# Shaping a nanobody interface against an Fe-S oxidoreductase

The target is an Fe-S oxidoreductase from an unclassified Sulfuricurvum, and the sequence used here may be one domain of it. Its site spans helices and neighbouring loops, where aromatic and small polar side chains lie among charged ones, most of them acidic.

Target sequence: MQTVIPATATTPKITIDKSRNFFSFEGESFPEDVKAFFDPIMSPIESHLRSLNDSQVTFEFFLTYFNSASTKVFFNLFTLLEDVSEFNLINVDWKFHAEDDTAEEFGREFQEDLSNVNFNFVAI

Starting nanobody (VHH): EVKLVESGGGLVQPGGSLRLSCAASGSTFNAIFMGWYRQTPGKQRDLVADILRSGRTFYGDSVKGRFTISRDNTKNTVYLQMNSLKPEDTAVYYCYGLGRGGKDYWGQGTQVTVSS

The predicted pose of the binder on its target:
Amino acid sequence: MQTVIPATATTPKITIDKSRNFFSFEGESFPEDVKAFFDPIMSPIESHLRSLNDSQVTFEFFLTYFNSASTKVFFNLFTLLEDVSEFNLINVDWKFHAEDDTAEEFGREFQEDLSNVNFNFVAI
Amino acid sequence: EVKLVESGGGLVQPGGSLRLSCAASGSTFNAIFMGWYRQTPGKQRDLVADILRSGRTFYGDSVKGRFTISRDNTKNTVYLQMNSLKPEDTAVYYCYGLGRGGKDYWGQGTQVTVSS
């Protein structure tokens, strides 16, 4: 079963497909209350990922802007992905417009502390 | 050890202005974001404004058009120019830095009080 949370002016489109281990975040992220928006989304994802063993998981990101509060949420998510990569094959596709140097640099910053996560850069 | 030191808070009348400054100690600190959060009694800290290393900015809806954030990367310093202050801007303002690996750095806070 796939769950799609539609984008708003301040929040990304989020796709959650636990049966296929596919998750995506697309658009802009600067919600007024980052905790209220993200906690209900991230908590079930964490529970699902920590229940997996010998599984393949794919996260896709195509983020054009996000503020510091959202950036912290994504750092926490990547820490979780590194944790679960000990028992699972974790793929991250970091998509960005080819001319968006800032988005690419964010991907490089997120990748820096990840050793077991397959982090792929996809210029569009 | 990185320490964030705020200055510029105080008491001001409605419609007035204040300029907050925050300097990071430690010459090697290179924050991804620097910014300001504020907290009123009984509430969580809210993001007021932040500024990316590249200069891209974000402002909370309640301060857009009245507040301006800027940063000097060579001094590891962030500034918040607060104009047209309202009583609802009364809060403790915390300097914030987001460093490598997502590590949070917080100042001790500076009180801003907007009152006639």

Residues are numbered sequentially along each chain, without an antibody numbering scheme. Every structure and every effect on binding described here is predicted by computation rather than measured.

At the outset, the binder's CDR1 lies against target F75 and F106, CDR2 meets target F30 and the stretch from T64 to S68, and CDR3 reaches target T71, K72 and E112. Mutations are always in the binder. Each design is built on, and compared with, the best one so far, called the baseline.

## CDR3 beside target T71 and K72

The first design carries L98I, at a CDR3 leucine that rests against target T71. The modelled interaction gets weaker, and the starting sequence remains the baseline. The mutant cannot be placed reliably on the target, so its contacts offer no explanation. Isoleucine is similar to leucine in size and hydrophobicity but branches nearer the backbone, which suggests that shape matters here.

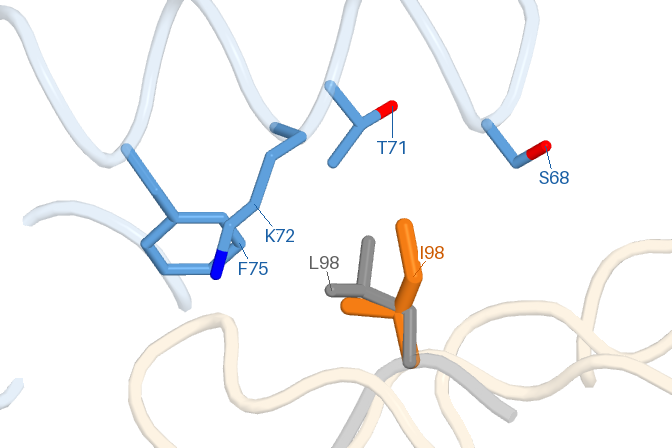
L98I is shown with the old side chain in gray, the new one in orange, and target S68, T71, K72 and F75 in blue. Only one of the repeated predictions is pictured each time, with dashes for its possible hydrogen bonds; some don't hold up in repeat predictions, and the text doesn't count them.

L98P replaces the same leucine, while D104E lengthens a CDR3 aspartate that lies against target K72 and forms a salt bridge with it. Together they make the modelled interaction much weaker, and neither is kept. Again there is no dependable bound structure. Proline restricts the backbone and may distort CDR3, but the design does not separate the two mutations.

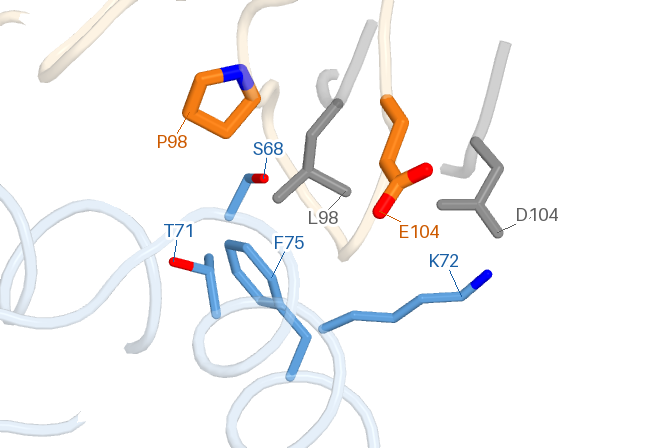
L98P and D104E appear with target S68, T71, K72 and F75.

## CDR2 and the target loops

F58Y adds a hydroxyl to a CDR2 ring that sits against target F30 and N67. The modelled interaction gets stronger, and this design becomes the baseline. Y58 preserves the ring contacts and adds a hydrogen bond to target E32, while binder L52 now reaches target Y65. The likely advantage is that tyrosine offers a donor to a nearby carboxylate without sacrificing aromatic packing.

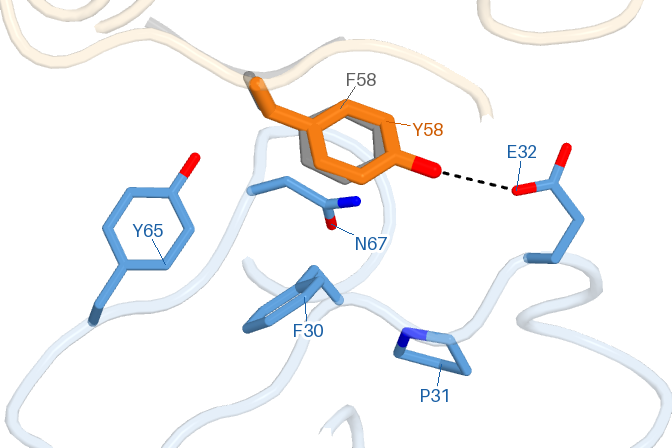
F58Y is drawn among target F30, P31, E32, Y65 and N67.

In this baseline, R56 of CDR2 forms a salt bridge with target E28 and leans on target Y65. With R56F, the modelled interaction weakens, so arginine stays. Phenylalanine still meets Y65 but cannot pair with E28. Binder L52 also loses its contact with Y65, and binder Y37 its hydrogen bond to target S68, so the cost may extend beyond the mutated position.

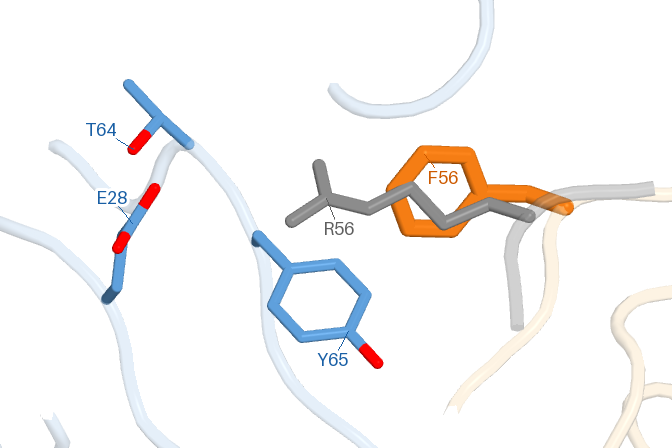
R56F is shown beside target E28, T64 and Y65.

## CDR3 and CDR1 on the target helices

G101I puts a branched side chain on a CDR3 glycine that only grazes target F75, E109 and D113. The result is a weaker modelled interaction, and the mutation is dropped. I101 lies against D113, while binder R100 gains a salt bridge to E109 and loses its packing against target E112. A hydrophobic group beside a carboxylate may be a poor exchange for the flexibility of glycine.

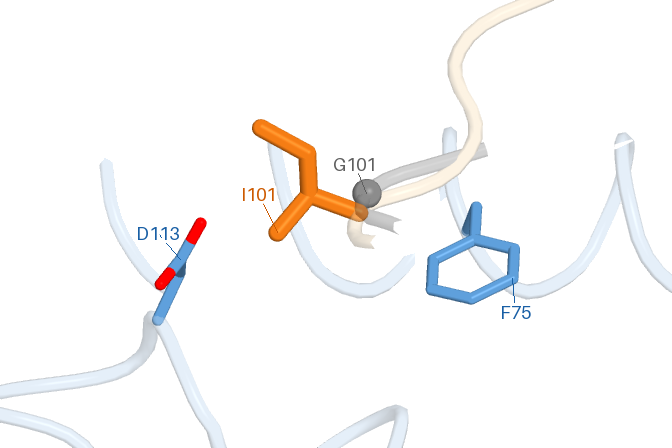
G101I appears with target F75 and D113.

The next design combines F33W in CDR1 with Y96D in CDR3. The phenylalanine contacts target N67, S68, T71 and F106, whereas the tyrosine scarcely reaches S68. The modelled interaction is weaker, leaving the baseline in place. Yet W33 keeps the old contacts and adds a hydrogen bond to T71, D96 forms a salt bridge with target K72, and binder Y37 hydrogen bonds to that lysine. These contacts do not explain the loss, and neither mutation can be singled out.

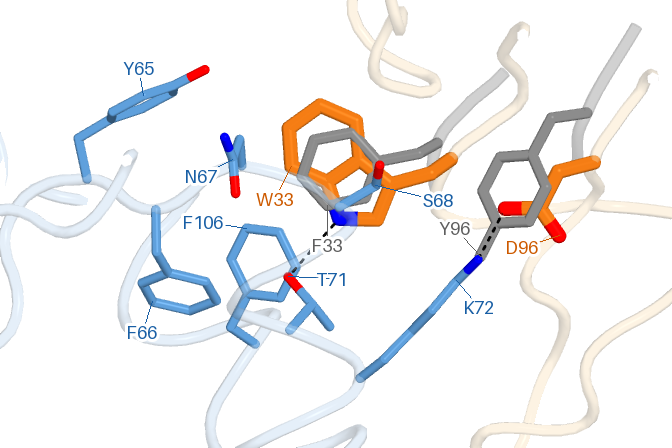
F33W and Y96D are drawn with target Y65, F66, N67, S68, T71, K72 and F106.

## CDR2 beside target E28 and Y65

R56G removes the CDR2 side chain that pairs with target E28 and rests on target Y65. This weakens the modelled interaction and is not carried forward. Glycine makes no consistent target contact. The backbone of binder T57 gains a hydrogen bond to Y65, while binder Y37 loses its bond to target S68. Lost packing or a looser backbone could contribute.

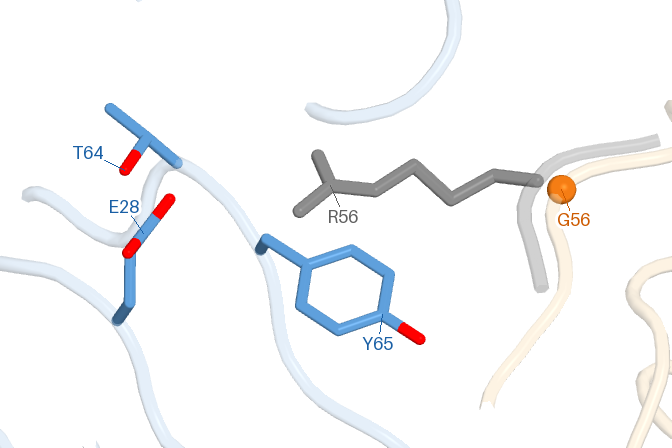
R56G is shown with target E28, T64 and Y65.

R56Y exchanges the same arginine, with its contacts to target E28 and Y65, for a ring bearing a hydroxyl. The modelled interaction comes out weaker, and the baseline keeps R56. Tyrosine touches Y65, but the salt bridge is gone and binder L52 no longer reaches Y65. Phenylalanine has the same effects, so a ring here may disturb how CDR2 settles around this target residue.

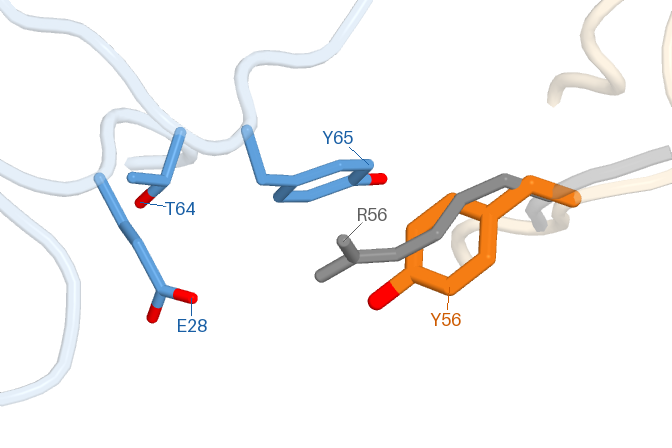
R56Y appears next to target E28, T64 and Y65.

## The helical surface around target F75 and E109

I32L alters a CDR1 isoleucine that contacts target F106 and E109. It comes with D104E in CDR3, where the aspartate only brushes target K72 in the current baseline. The pair strengthens the modelled interaction, and both mutations join F58Y in the new baseline.

L32 lies against target F75 and E109, E104 packs against K72, and binder R100 gains a salt bridge to E109. In CDR2, meanwhile, L52 loses its contact with target Y65, R56 its salt bridge to target E28, and Y58 its hydrogen bond to target E32. Different branching at position 32 and longer reach at 104 may improve the fit to the helices, although neither mutation is tested alone.

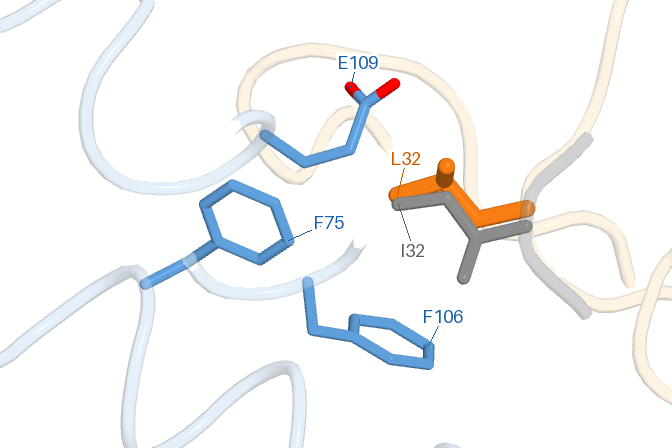
I32L is drawn with target F75, F106 and E109.

R100N substitutes a short, neutral amide for the CDR3 arginine that forms salt bridges with target E109 and E112. The modelled interaction is essentially unchanged, and the baseline stands. N100 touches E109, and binder L32 loses target F75, but the CDR2 contacts lost in the preceding design return. These shifts may offset one another, or the salt bridges may contribute little, as is common where water competes for charged groups.

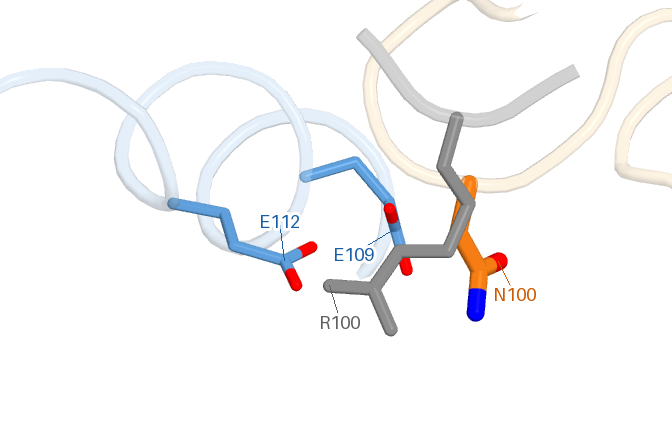
R100N is shown beside target E109 and E112.

## The centre of the site, around target S68 and F106

L52Q introduces an amide in place of a CDR2 leucine that touches target F106. The modelled interaction grows stronger, so Q52 enters the baseline. Glutamine keeps the F106 contact, reaches target Y65 and hydrogen bonds to the backbone of target F66. Binder R56 and Y58 regain their bonds to target E28 and E32, respectively, although binder Y37 loses its bond to target S68 and binder L47 its contact with target N67. Glutamine probably suits this spot because its methylene groups can lie against rings while its tip satisfies a polar backbone group.

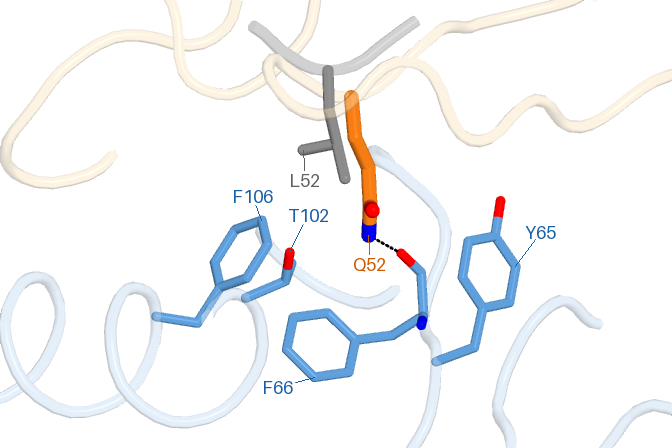
L52Q appears among target Y65, F66, T102 and F106.

D50P and G102R are introduced together. D50 of CDR2 sits against target S68 and hydrogen bonds to its side chain and backbone, while G102 of CDR3 uses its own backbone to hydrogen bond to target K72. The modelled interaction becomes far weaker, and both mutations are discarded. No reliable arrangement of the complex emerges. Proline cannot reproduce the aspartate's hydrogen bonds, and arginine needs much more room than glycine, so either could be responsible.

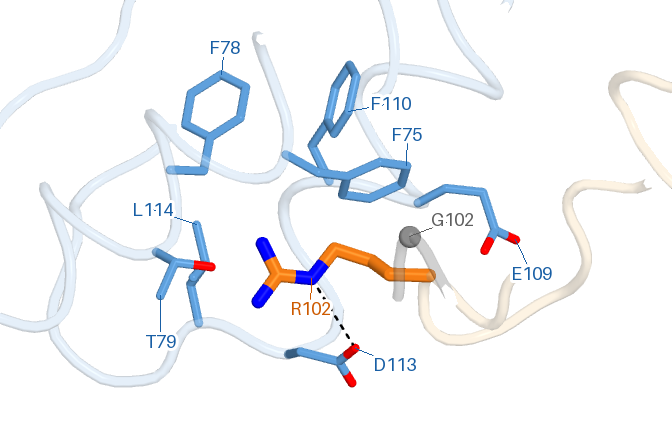
G102R is drawn with target F75, F78, T79, E109, F110, D113 and L114.

L98D places a carboxylate where the CDR3 leucine now contacts target S68 and T71. The modelled interaction weakens sharply, and leucine is retained. D98 makes only glancing contact with target F106. Some contacts appear elsewhere, but binder L32, F33 and Q52 lose their packing on target F75, T71 and F106, respectively. Taken with L98I, this suggests that leucine's shape and nonpolar surface help seat the surrounding loops.

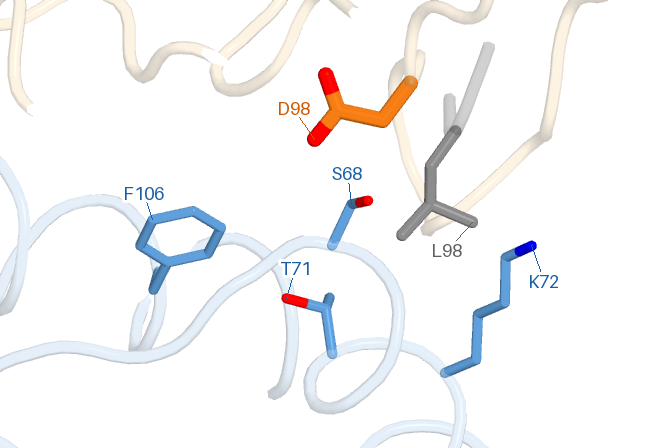
L98D is shown with target S68, T71, K72 and F106.

F33Q replaces the CDR1 ring that spans target N67, S68, T71 and F106. A much weaker modelled interaction follows, and the baseline keeps phenylalanine. Q33 still touches S68 and F106, and it hydrogen bonds to T71 and the backbone of target F66. However, it no longer packs against N67 or T71, binder L32 loses target F75, and binder G102 loses its bond to target K72. The new hydrogen bonds apparently cannot make up for the fit of the phenyl ring.

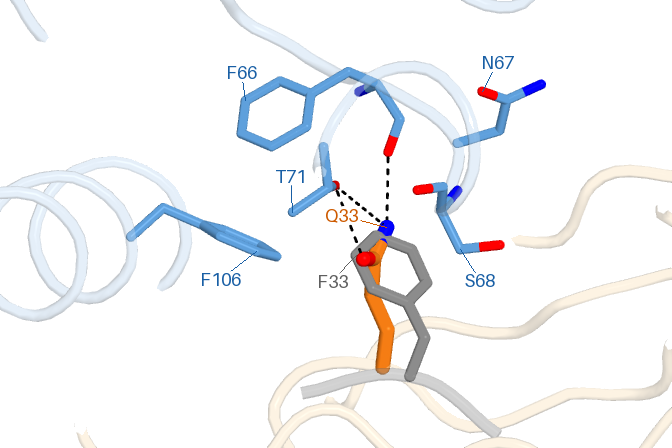
F33Q appears with target F66, N67, S68, T71 and F106.

## The flanks of the site

R56S puts a small polar side chain in place of the CDR2 arginine, which in this baseline pairs with target E28 and contacts target Y65. The modelled interaction stays about the same, and the mutation is not adopted. Serine keeps the Y65 contact without the salt bridge. That bridge therefore seems dispensable here, and its loss alone may not explain the earlier results at position 56. Those designs also lose contacts elsewhere, though their different baseline limits the comparison.

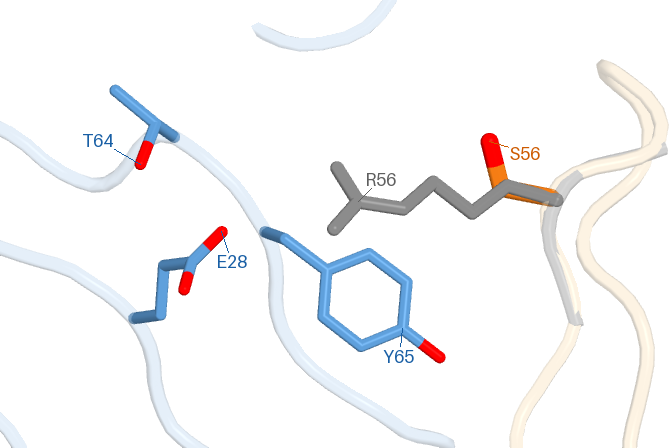
R56S is drawn beside target E28, T64 and Y65.

Y58S removes the CDR2 ring that contacts target F30 and N67 and hydrogen bonds to target E32, while G102Y adds a ring to the CDR3 glycine whose backbone bonds to target K72. The modelled interaction is far weaker, and neither is kept. S58 touches only target Y65. Y102 loses the K72 bond but contacts target T71, F75, E109 and F110 and hydrogen bonds to the backbone of target F106. Binder L32 and F33 lose F75 and T71, respectively. The new ring may displace CDR1, but its effect cannot be separated from the loss of Y58.

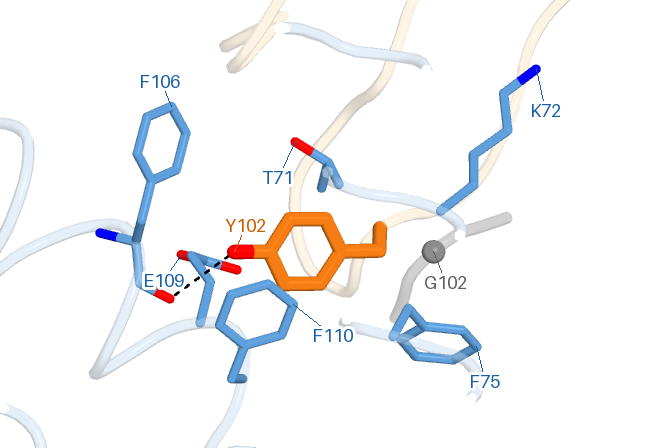
G102Y is shown among target T71, K72, F75, F106, E109 and F110.

## The whole interface

The best design combines I32L, L52Q, F58Y and D104E. Its modelled interaction is much stronger than that of the starting nanobody, and its interface is predicted with confidence.

Final nanobody: EVKLVESGGGLVQPGGSLRLSCAASGSTFNALFMGWYRQTPGKQRDLVADIQRSGRTYYGDSVKGRFTISRDNTKNTVYLQMNSLKPEDTAVYYCYGLGRGGKEYWGQGTQVTVSS

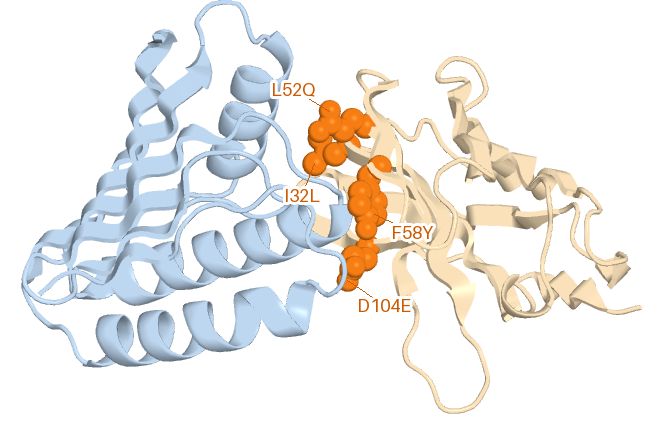
The final complex shows the target in pale blue and the binder in pale orange, with side chains that differ from the start as orange spheres.

At the centre of the site, the predictions favor closely fitted nonpolar side chains: binder F33 against target N67, S68, T71 and F106, and binder L98 against S68 and T71. Around them, they favor residues that combine packing with hydrogen bonding, namely binder Q52 at the backbone of target F66 and binder Y58 at target F30 and E32. Binder D50 bonds to target S68 and binder G102 to target K72, though neither is tested alone. On the helices, binder L32 near target F75 and binder E104 against K72 are favored as a pair.

The salt bridges of binder R56 and R100 appear less important, since serine at 56 and asparagine at 100 each leave the modelled interaction about level. The predictions argue against replacing binder L98 or F33, against phenylalanine, tyrosine or glycine at 56, and against isoleucine at 101. Bulky residues at 102 are also suspect, on the evidence of paired mutations only. Across this site, an added hydrogen bond tends to be favored when the new side chain stays close in size to the old one and preserves its packing.